# Tuning a minibinder against the copper chaperone PCu(A)C

The binder in this series covers a methionine-rich face of PCu(A)C, a copper chaperone from Sphingomonadales. The surface is made of beta strands bordered by loops, with polar and charged side chains around its nonpolar patches.

Target sequence: MLKKMRKSHSRQAMLGFLAVLAACDTSPRVEAEDAVITLPALAGRPGAAYFRLETNQAGDRLLRVETDAAGRAELHETMTAGGMAGMAPLASAPFDTDGTLAFTPGGRHAMLFDMKPGFAAGSKAKMTFTFEKAPPLTIVADVRGPGQGSADHQGH

Starting binder, 92 residues: ELTEEEVREIFKGLFQEVKDVFGVSFTEEDAEDFADSFLEGVKKKKNGIVPFKLTTEGETFKFQFPTDSTDLKKQVELAYFLVKELFAALSQ

Structure prediction before any mutation:
């Protein structure tokens, strides 16, 4: 009578549990993409910053943008309707209910004053975002020549 | 402080940028009318609202921005940027 004394090498049934434990990070955070600084065409004029942000934190808002490429930034929104255009300052910009916030040419922007020398088209600059709820986010933005706002052709 | 001549020079740069980036051209009369409209808007602003207009290629666009600044340089910068943002929106 055979009795097969085979040690079970059947993976010890422990392989299935590890994936569940890796998924839980609920800390408030923001991610950025398509961050661009557009240089002014004329020295001494303001530049612009454009970007897309995504948050995991409901009801958060962008309070401030800063960059090493400029002395200060102001948040603004362009409004167009019926052959009329206006611009208004924004004290803050709330994330949409899907957790997104877009600053794109013809919409919202950070107007950049006192542009600093040393940031030519094709270079990089740091941008820091301050939020009501999430910790500050610092990223690298692409510096573009005039009229080269958001890099939308890649991002959709 | 900026003179009217300096304001017109700055706006020539704006029109060149709009042409280069968006392909929109301005006649000399349209450019002069724009600067006149802006300068009048600054002088006659009400409740801190500066109104002005731009005519190009037979179309007229109206603009306004709020400002609490009496600094003409700041007001020129706001107008400059607002015009660029309009054409960016139209080109989408």
């Amino acid at each position: 009578m055979l009795k097969k004394m085979r040690k079970s090498h059947s993976r010890q049934a422990m392989l299935g549990f590890l994936a569940v434990l890796a998924a839980c990070d609920t800390s408030p955070r923001v991610e950025a993409e398509d961050a661009v600084i557009t240089l002014p065409a004329l020295a001494g004029r303001p530049g612009a910053a454009y970007f897309r942000l995504e948050t995991n934190q409901a009801g958060d808002r962008l309070l401030r943008v800063e960059t090493d490429a400029a002395g200060r930034a102001e948040l603004h929104e362009t409004m167009t309707a019926g052959g009329m255009a206006g611009m208004a300052p924004l004290a803050s910009a709330p994330f949409d209910t899907d957790g997104t916030l877009a600053f794109t040419p013809g919409g919202r922007h950070a107007m950049l004053f006192d542009m600093k020398p040393g940031f030519a088209a094709g270079s990089k600059a740091k941008m820091t975002f301050t939020f009501e709820k999430a910790p500050p986010l610092t990223i690298v933005a692409d510096v573009r020549g005039p009229g080269q706002g958001s890099a939308d052709h890649q991002g959709h | 402080e900026l003179t009217e001549e300096e304001v017109r020079e700055i706006f020539k740069g704006l029109f060149q940028e709009v042409k280069d980036v968006f392909g929109v051209s301005f006649t000399e009369e349209d450019a002069e009318d724009f600067a006149d409209s802006f300068l009048e808007g600054v002088k006659k602003k009400k409740n801190g609202i500066v109104p002005f207009k731009l005519t190009t290629e037979g179309e007229t666009f109206k603009f306004q921005f709020p400002t609490d600044s009496t600094d003409l340089k700041k007001q020129v910068e706001l107008a400059y940027f607002l015009v660029k943002e309009l054409f960016a929106a139209l080109s989408q």

The binder's second strand runs alongside target residues Gly83 to Met87, its third helix lies across the neighboring strands, and its first helix reaches the loop carrying target Ala41 and Arg45. Every structure and binding effect here is a computational prediction, with no laboratory measurement behind it.

Each variant is made from the parent, meaning the best binder so far, and its edits carry forward only if it improves on that parent.

1. Glu85 to Asn. This glutamate on the third helix hydrogen-bonds to target Tyr50 and the backbone of target Gly106, and rests against target His109. With this edit, predicted binding suffers. The variant has no reliably modeled position on the target, but a likely reason is that the shorter, neutral asparagine cannot reach the same partners.

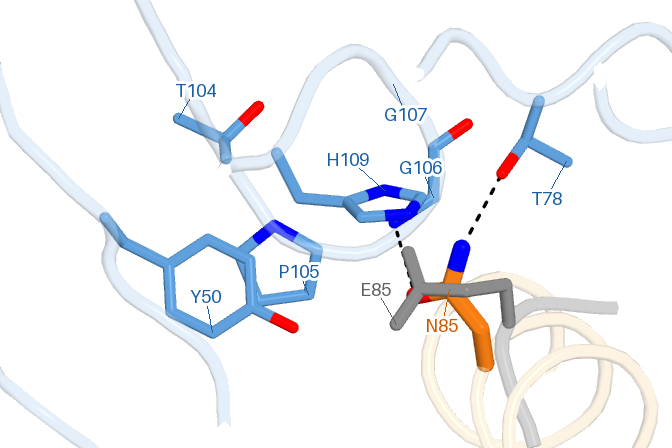
Glu85 to Asn near target Tyr50, Gly106 and His109, with the old side chain gray, the new one orange and target residues blue. In every panel, a dashed line is a polar contact in that particular model; only those that persist from model to model count as bonds in the text.

2. Glu17 to Leu, Lys62 to Leu and Ala88 to Val. Glu17 touches target Ala41. Lys62 pairs its backbone with target Gly83 and Ala85 and leans on target Met84, while Ala88 only grazes target Pro105 and Gly106. The binder bearing these edits is predicted to stick worse than the parent. Its placement is uncertain, so the loss cannot be traced to a particular contact or edit.

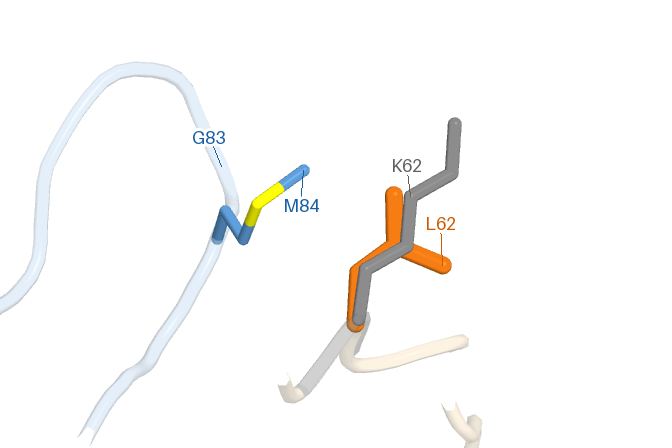
Lys62 to Leu beside target Gly83 and Met84.

3. Leu78 to Val, Leu82 to Phe and Ala88 to Ser. On the third helix, Leu78 sits against target Met87 and Met111, Leu82 covers target Ala85 through Met87, and Ala88 skims target Pro105 and Gly106. Modeling suggests that these edits loosen binding greatly, and no dependable complex emerges. Shrinking one leucine while enlarging the other may spoil the fit around target Met87, though their effects are not separated.

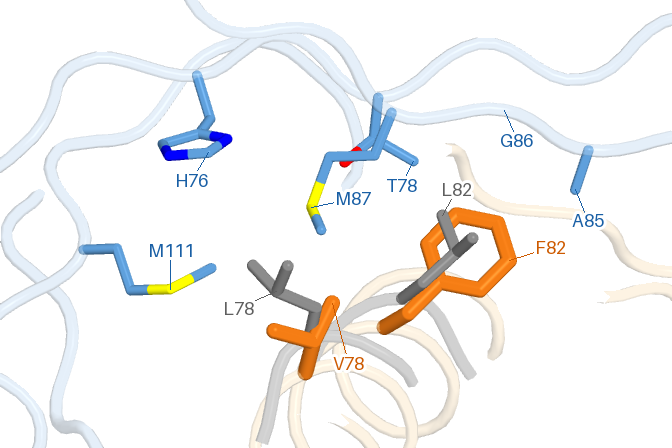
Leu82 to Phe and Leu78 to Val near target Ala85, Gly86, Met87 and Met111.

4. Leu82 to Asn. The leucine lies over target Ala85, Gly86 and Met87. This variant is expected to bind less tightly than the parent. Its new contacts cannot be read with confidence, but a polar amide is probably a poor substitute for hydrocarbon on this nonpolar stretch.

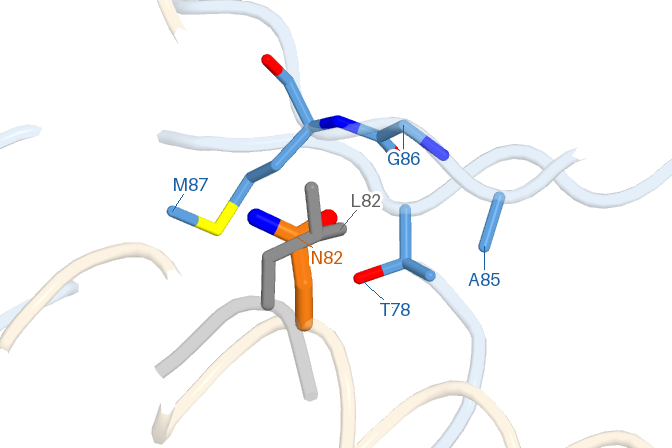
Leu82 to Asn near target Thr78, Ala85, Gly86 and Met87.

5. Lys62 to Tyr, Leu82 to Phe and Glu85 to Ile. Lys62 pairs with target Gly83 and Ala85, Leu82 covers target Ala85 through Met87, and Glu85 bonds to target Tyr50 and Gly106. Here predicted binding suffers badly, with no settled binding arrangement. Isoleucine cannot supply glutamate's side-chain hydrogen bonds, and phenylalanine may crowd the interface. Phe82 also appears in the steep drop of variant 3, but both times it comes with other edits.

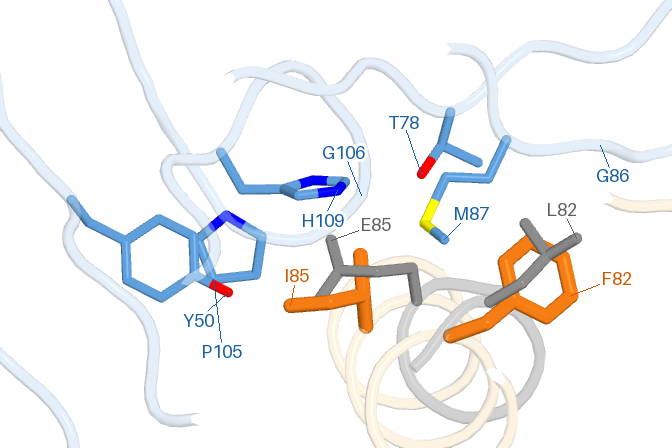
Glu85 to Ile and Leu82 to Phe near target Tyr50, Met87, Gly106 and His109.

6. Glu17 to Gln, Phe63 to Val and Tyr80 to Thr. Glu17 meets target Ala41, Phe63 rests on target Ala85, and Tyr80 brushes target Ala41 and Leu42. The binder bearing these edits is computed to stick worse than the parent. The model cannot place it reliably. Losing the aromatic rings might disturb packing, but any of the edits could be responsible.

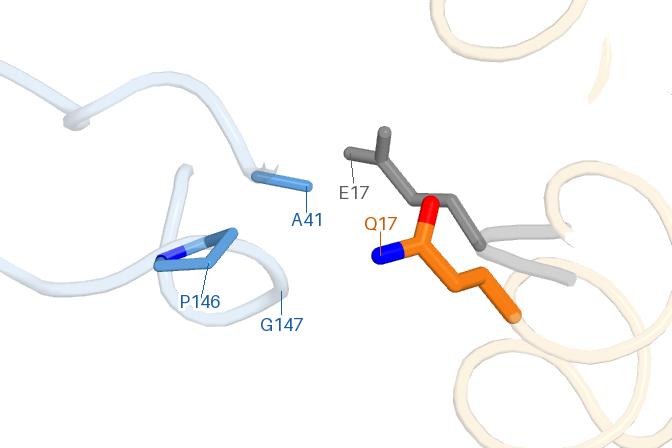
Glu17 to Gln near target Ala41, Pro146 and Gly147.

7. Glu17 to Gln, alone. The glutamate sits on the first helix, against target Ala41. Modeling suggests that this edit loosens binding, again without a trustworthy complex, so it may account for some of the loss in variant 6. Glutamine keeps the size and removes the charge, which hints that the charge is useful. The contact with target Ala41 does not explain why.

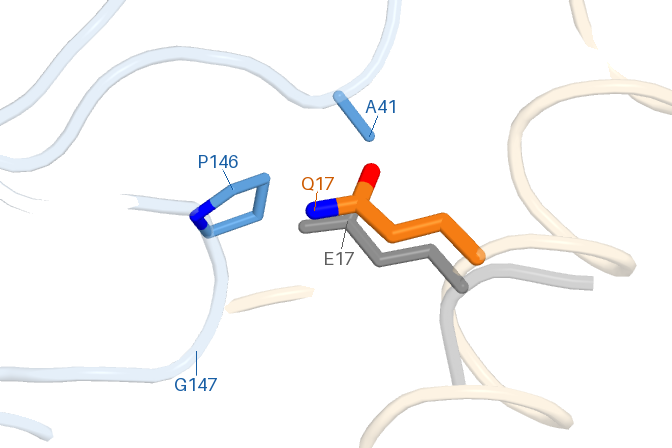
The lone Glu17 to Gln edit, with target Ala41, Pro146 and Gly147.

8. Pro66 to Glu. This proline on the second strand makes only glancing contact with target Met87 and Pro89. The variant is expected to bind far more tightly, and it becomes the parent. Glu66 forms a backbone hydrogen bond with target Met87 and lies against target Ala88 and Pro89. Elsewhere, binder Phe61 gains contact with target Gly83, while binder Ile10 leaves target Arg45. Proline has no backbone NH and fits poorly in a paired strand, so removing it probably lets the pairing run farther.

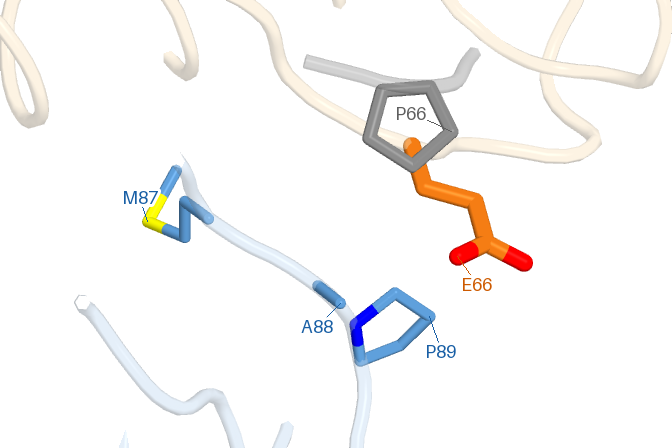
Pro66 to Glu alongside target Met87, Ala88 and Pro89.

9. Phe63 to Leu, Phe65 to Leu and Glu77 to Asp. Phe63 touches target Ala85, Phe65 touches target Met87, and Glu77, on the third helix, meets target Pro46 and Phe113. With these edits, predicted binding improves, and all three carry forward. The leucines keep the same partners, while Asp77 stays on target Pro46 and forms a salt bridge with target Arg45. Binder Ile10, Val21 and Tyr80 pick up target Arg45, Gly147 and Leu42, respectively, and binder Leu86 loses target Thr80. The shorter acid may position its charge better, but the leucines could also contribute.

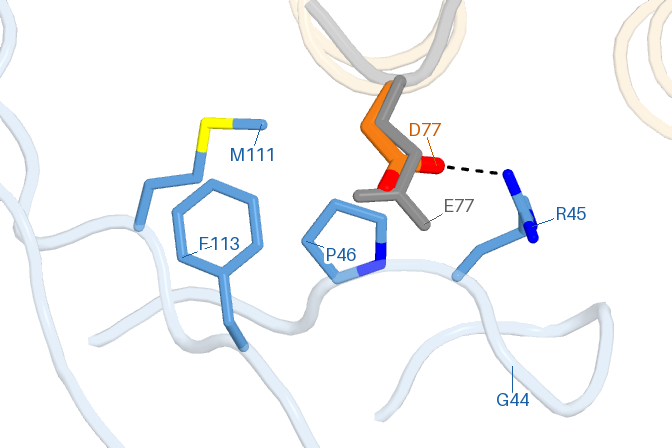
Glu77 to Asp near target Arg45, Pro46 and Phe113.

10. Phe81 to Met. The ring projects from the third helix toward target Ala48, Met87, His109 and Met111. The binder bearing methionine is predicted to stick better than the parent, and takes its place. Met81 keeps those partners and reaches target Pro46, which binder Tyr80 now touches too. A flexible, unbranched side chain plausibly settles into this spot more easily than a rigid ring.

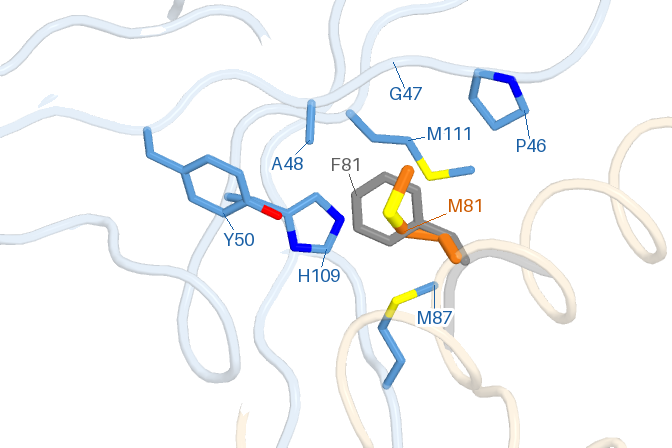
Phe81 to Met among target Pro46, Ala48, Met87, His109 and Met111.

11. Gln64 to Leu. The glutamine's backbone hydrogen-bonds to target Ala85 and Met87. The modeled complex suggests that binding is essentially unchanged, so the parent stays. Leu64 preserves the bonds and adds contact with target Met84, while binder Leu63 slips off target Ala85. The backbone seems to do the main work at this position.

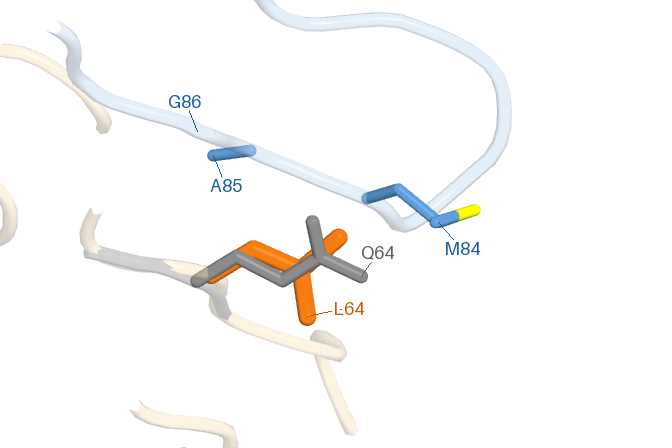
Gln64 to Leu beside target Met84, Ala85 and Gly86.

12. Lys62 to Thr, Leu65 to Phe and Ala89 to Leu. Lys62 pairs with target Gly83 and Ala85, Leu65 rests on target Met87, and Ala89 touches target Thr80 and Gly106. This variant is expected to bind about as well as the parent and is not kept. Thr62 retains the pairing and adds target Met84, Phe65 hardly reaches target Met87, and Leu89 keeps only target Thr80. Binder Phe61 and Leu86 lose target Gly83 and Ala85, respectively. Small gains and losses may cancel while the strands remain paired.

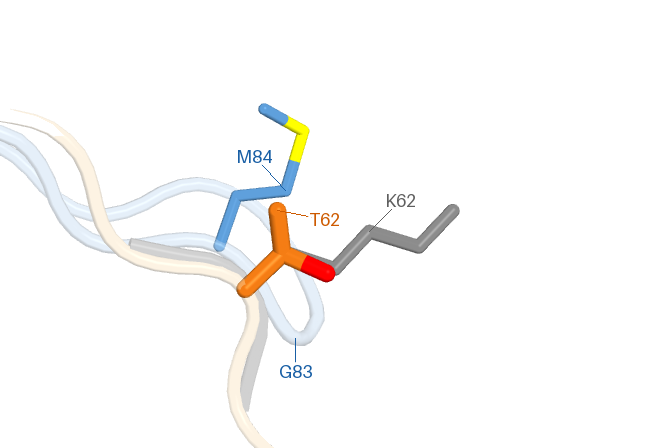
Lys62 to Thr next to target Gly83 and Met84.

13. Val76 to Met, Met81 to Phe and Leu82 to Val. Val76 grazes target Arg45, Met81 nestles among target Pro46, Ala48, Met87, His109 and Met111, and Leu82 spans target Ala85 through Met87. Predicted binding suffers, and the parent stays. Met76 now leans on target Arg45 and Phe81 adds target Gly47, but Val82 reaches only target Met87, and binder Tyr80 loses target Pro46. Undoing the edit from variant 10 probably costs something, and valine may be too short to replace leucine.

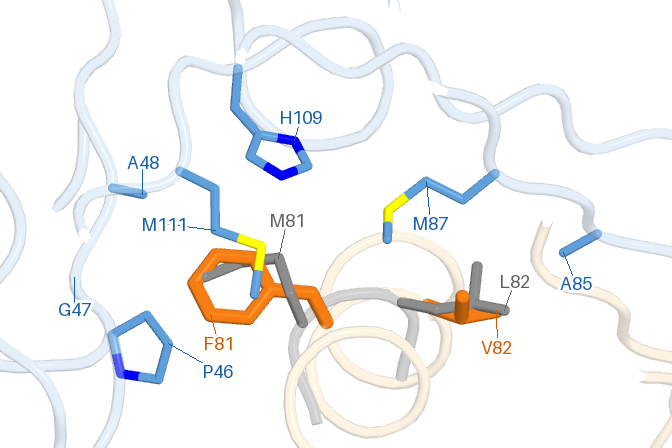
Met81 to Phe and Leu82 to Val near target Pro46, Ala48, Ala85, Met87 and Met111.

14. Ala31 to Gln. This alanine on the second helix has no lasting contact with the target. The edited binder is predicted to stick about as well as the parent, which is retained. Glutamine finds no steady partner either, presumably because the position lies outside the interface.

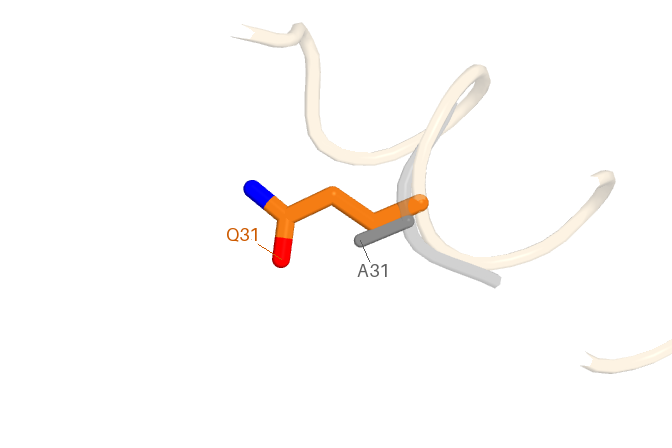
Ala31 to Gln, with no target residue close enough to draw.

15. Ala89 to Ser. Near the end of the third helix, the alanine sits against target Thr80 and Gly106. The modeled complex suggests little change in binding, and the edit is dropped. Serine only brushes the same residues. Together with variant 12, this implies that the packing here contributes little.

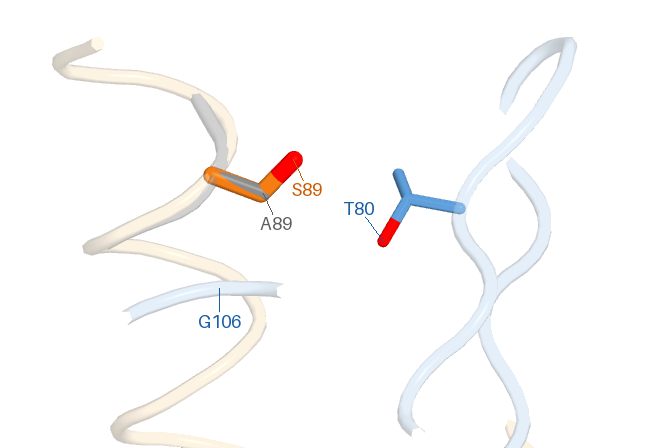
Ala89 to Ser near target Thr80 and Gly106.

16. Glu66 to Ile. The glutamate bonds through its backbone to target Met87 and touches target Ala88 and Pro89. This variant is expected to bind about as tightly as the parent and does not replace it. Ile66 loses target Pro89 but keeps the backbone bond and target Ala88. That such different side chains fare alike suggests the gain in variant 8 comes mainly from removing proline.

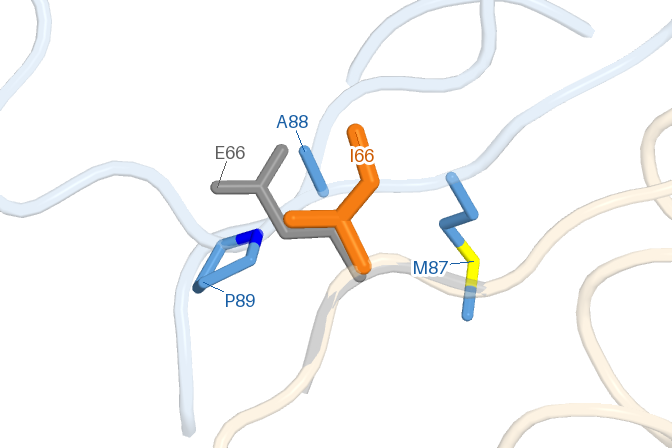
Glu66 to Ile alongside target Met87, Ala88 and Pro89.

The best design overall is variant 10, which carries Phe63 to Leu, Phe65 to Leu, Pro66 to Glu, Glu77 to Asp and Phe81 to Met. It is predicted to bind far better than the starting binder, with a confidently modeled interface.

Final sequence: ELTEEEVREIFKGLFQEVKDVFGVSFTEEDAEDFADSFLEGVKKKKNGIVPFKLTTEGETFKLQLETDSTDLKKQVDLAYMLVKELFAALSQ

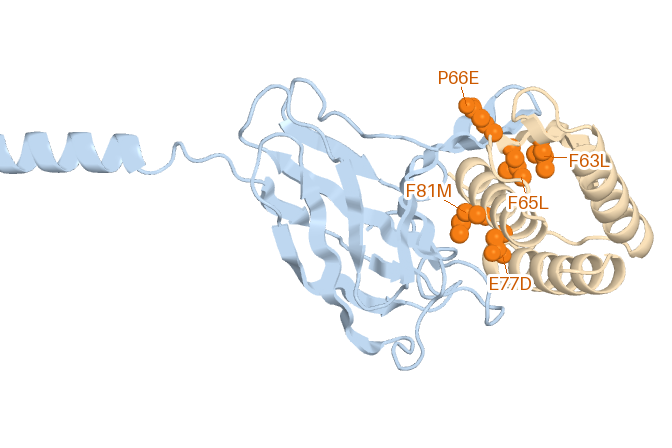
The whole final complex, with the target pale blue, the binder pale orange and side chains that differ from the start as orange spheres.

For this target, the predictions favor a binder strand whose backbone at positions 62, 64 and 66 pairs with target Gly83, Ala85 and Met87. Side chains there have some freedom, but proline at 66 is best avoided. Beside that strand, they favor a helix with well-fitted nonpolar side chains over the patch around target Met87 and Met111: leucine at 78 and 82, and methionine in preference to phenylalanine at 81.

Around this core, the favored binder has acids: Glu85 for hydrogen bonds to target Tyr50 and Gly106, Glu17 for less clear reasons, and Asp77 near target Arg45, though its benefit is seen only alongside other edits. The predictions argue against replacing binder Glu17 or Glu85 with a neutral amide, against making position 82 polar and, more tentatively, against resizing the leucines at 78 and 82.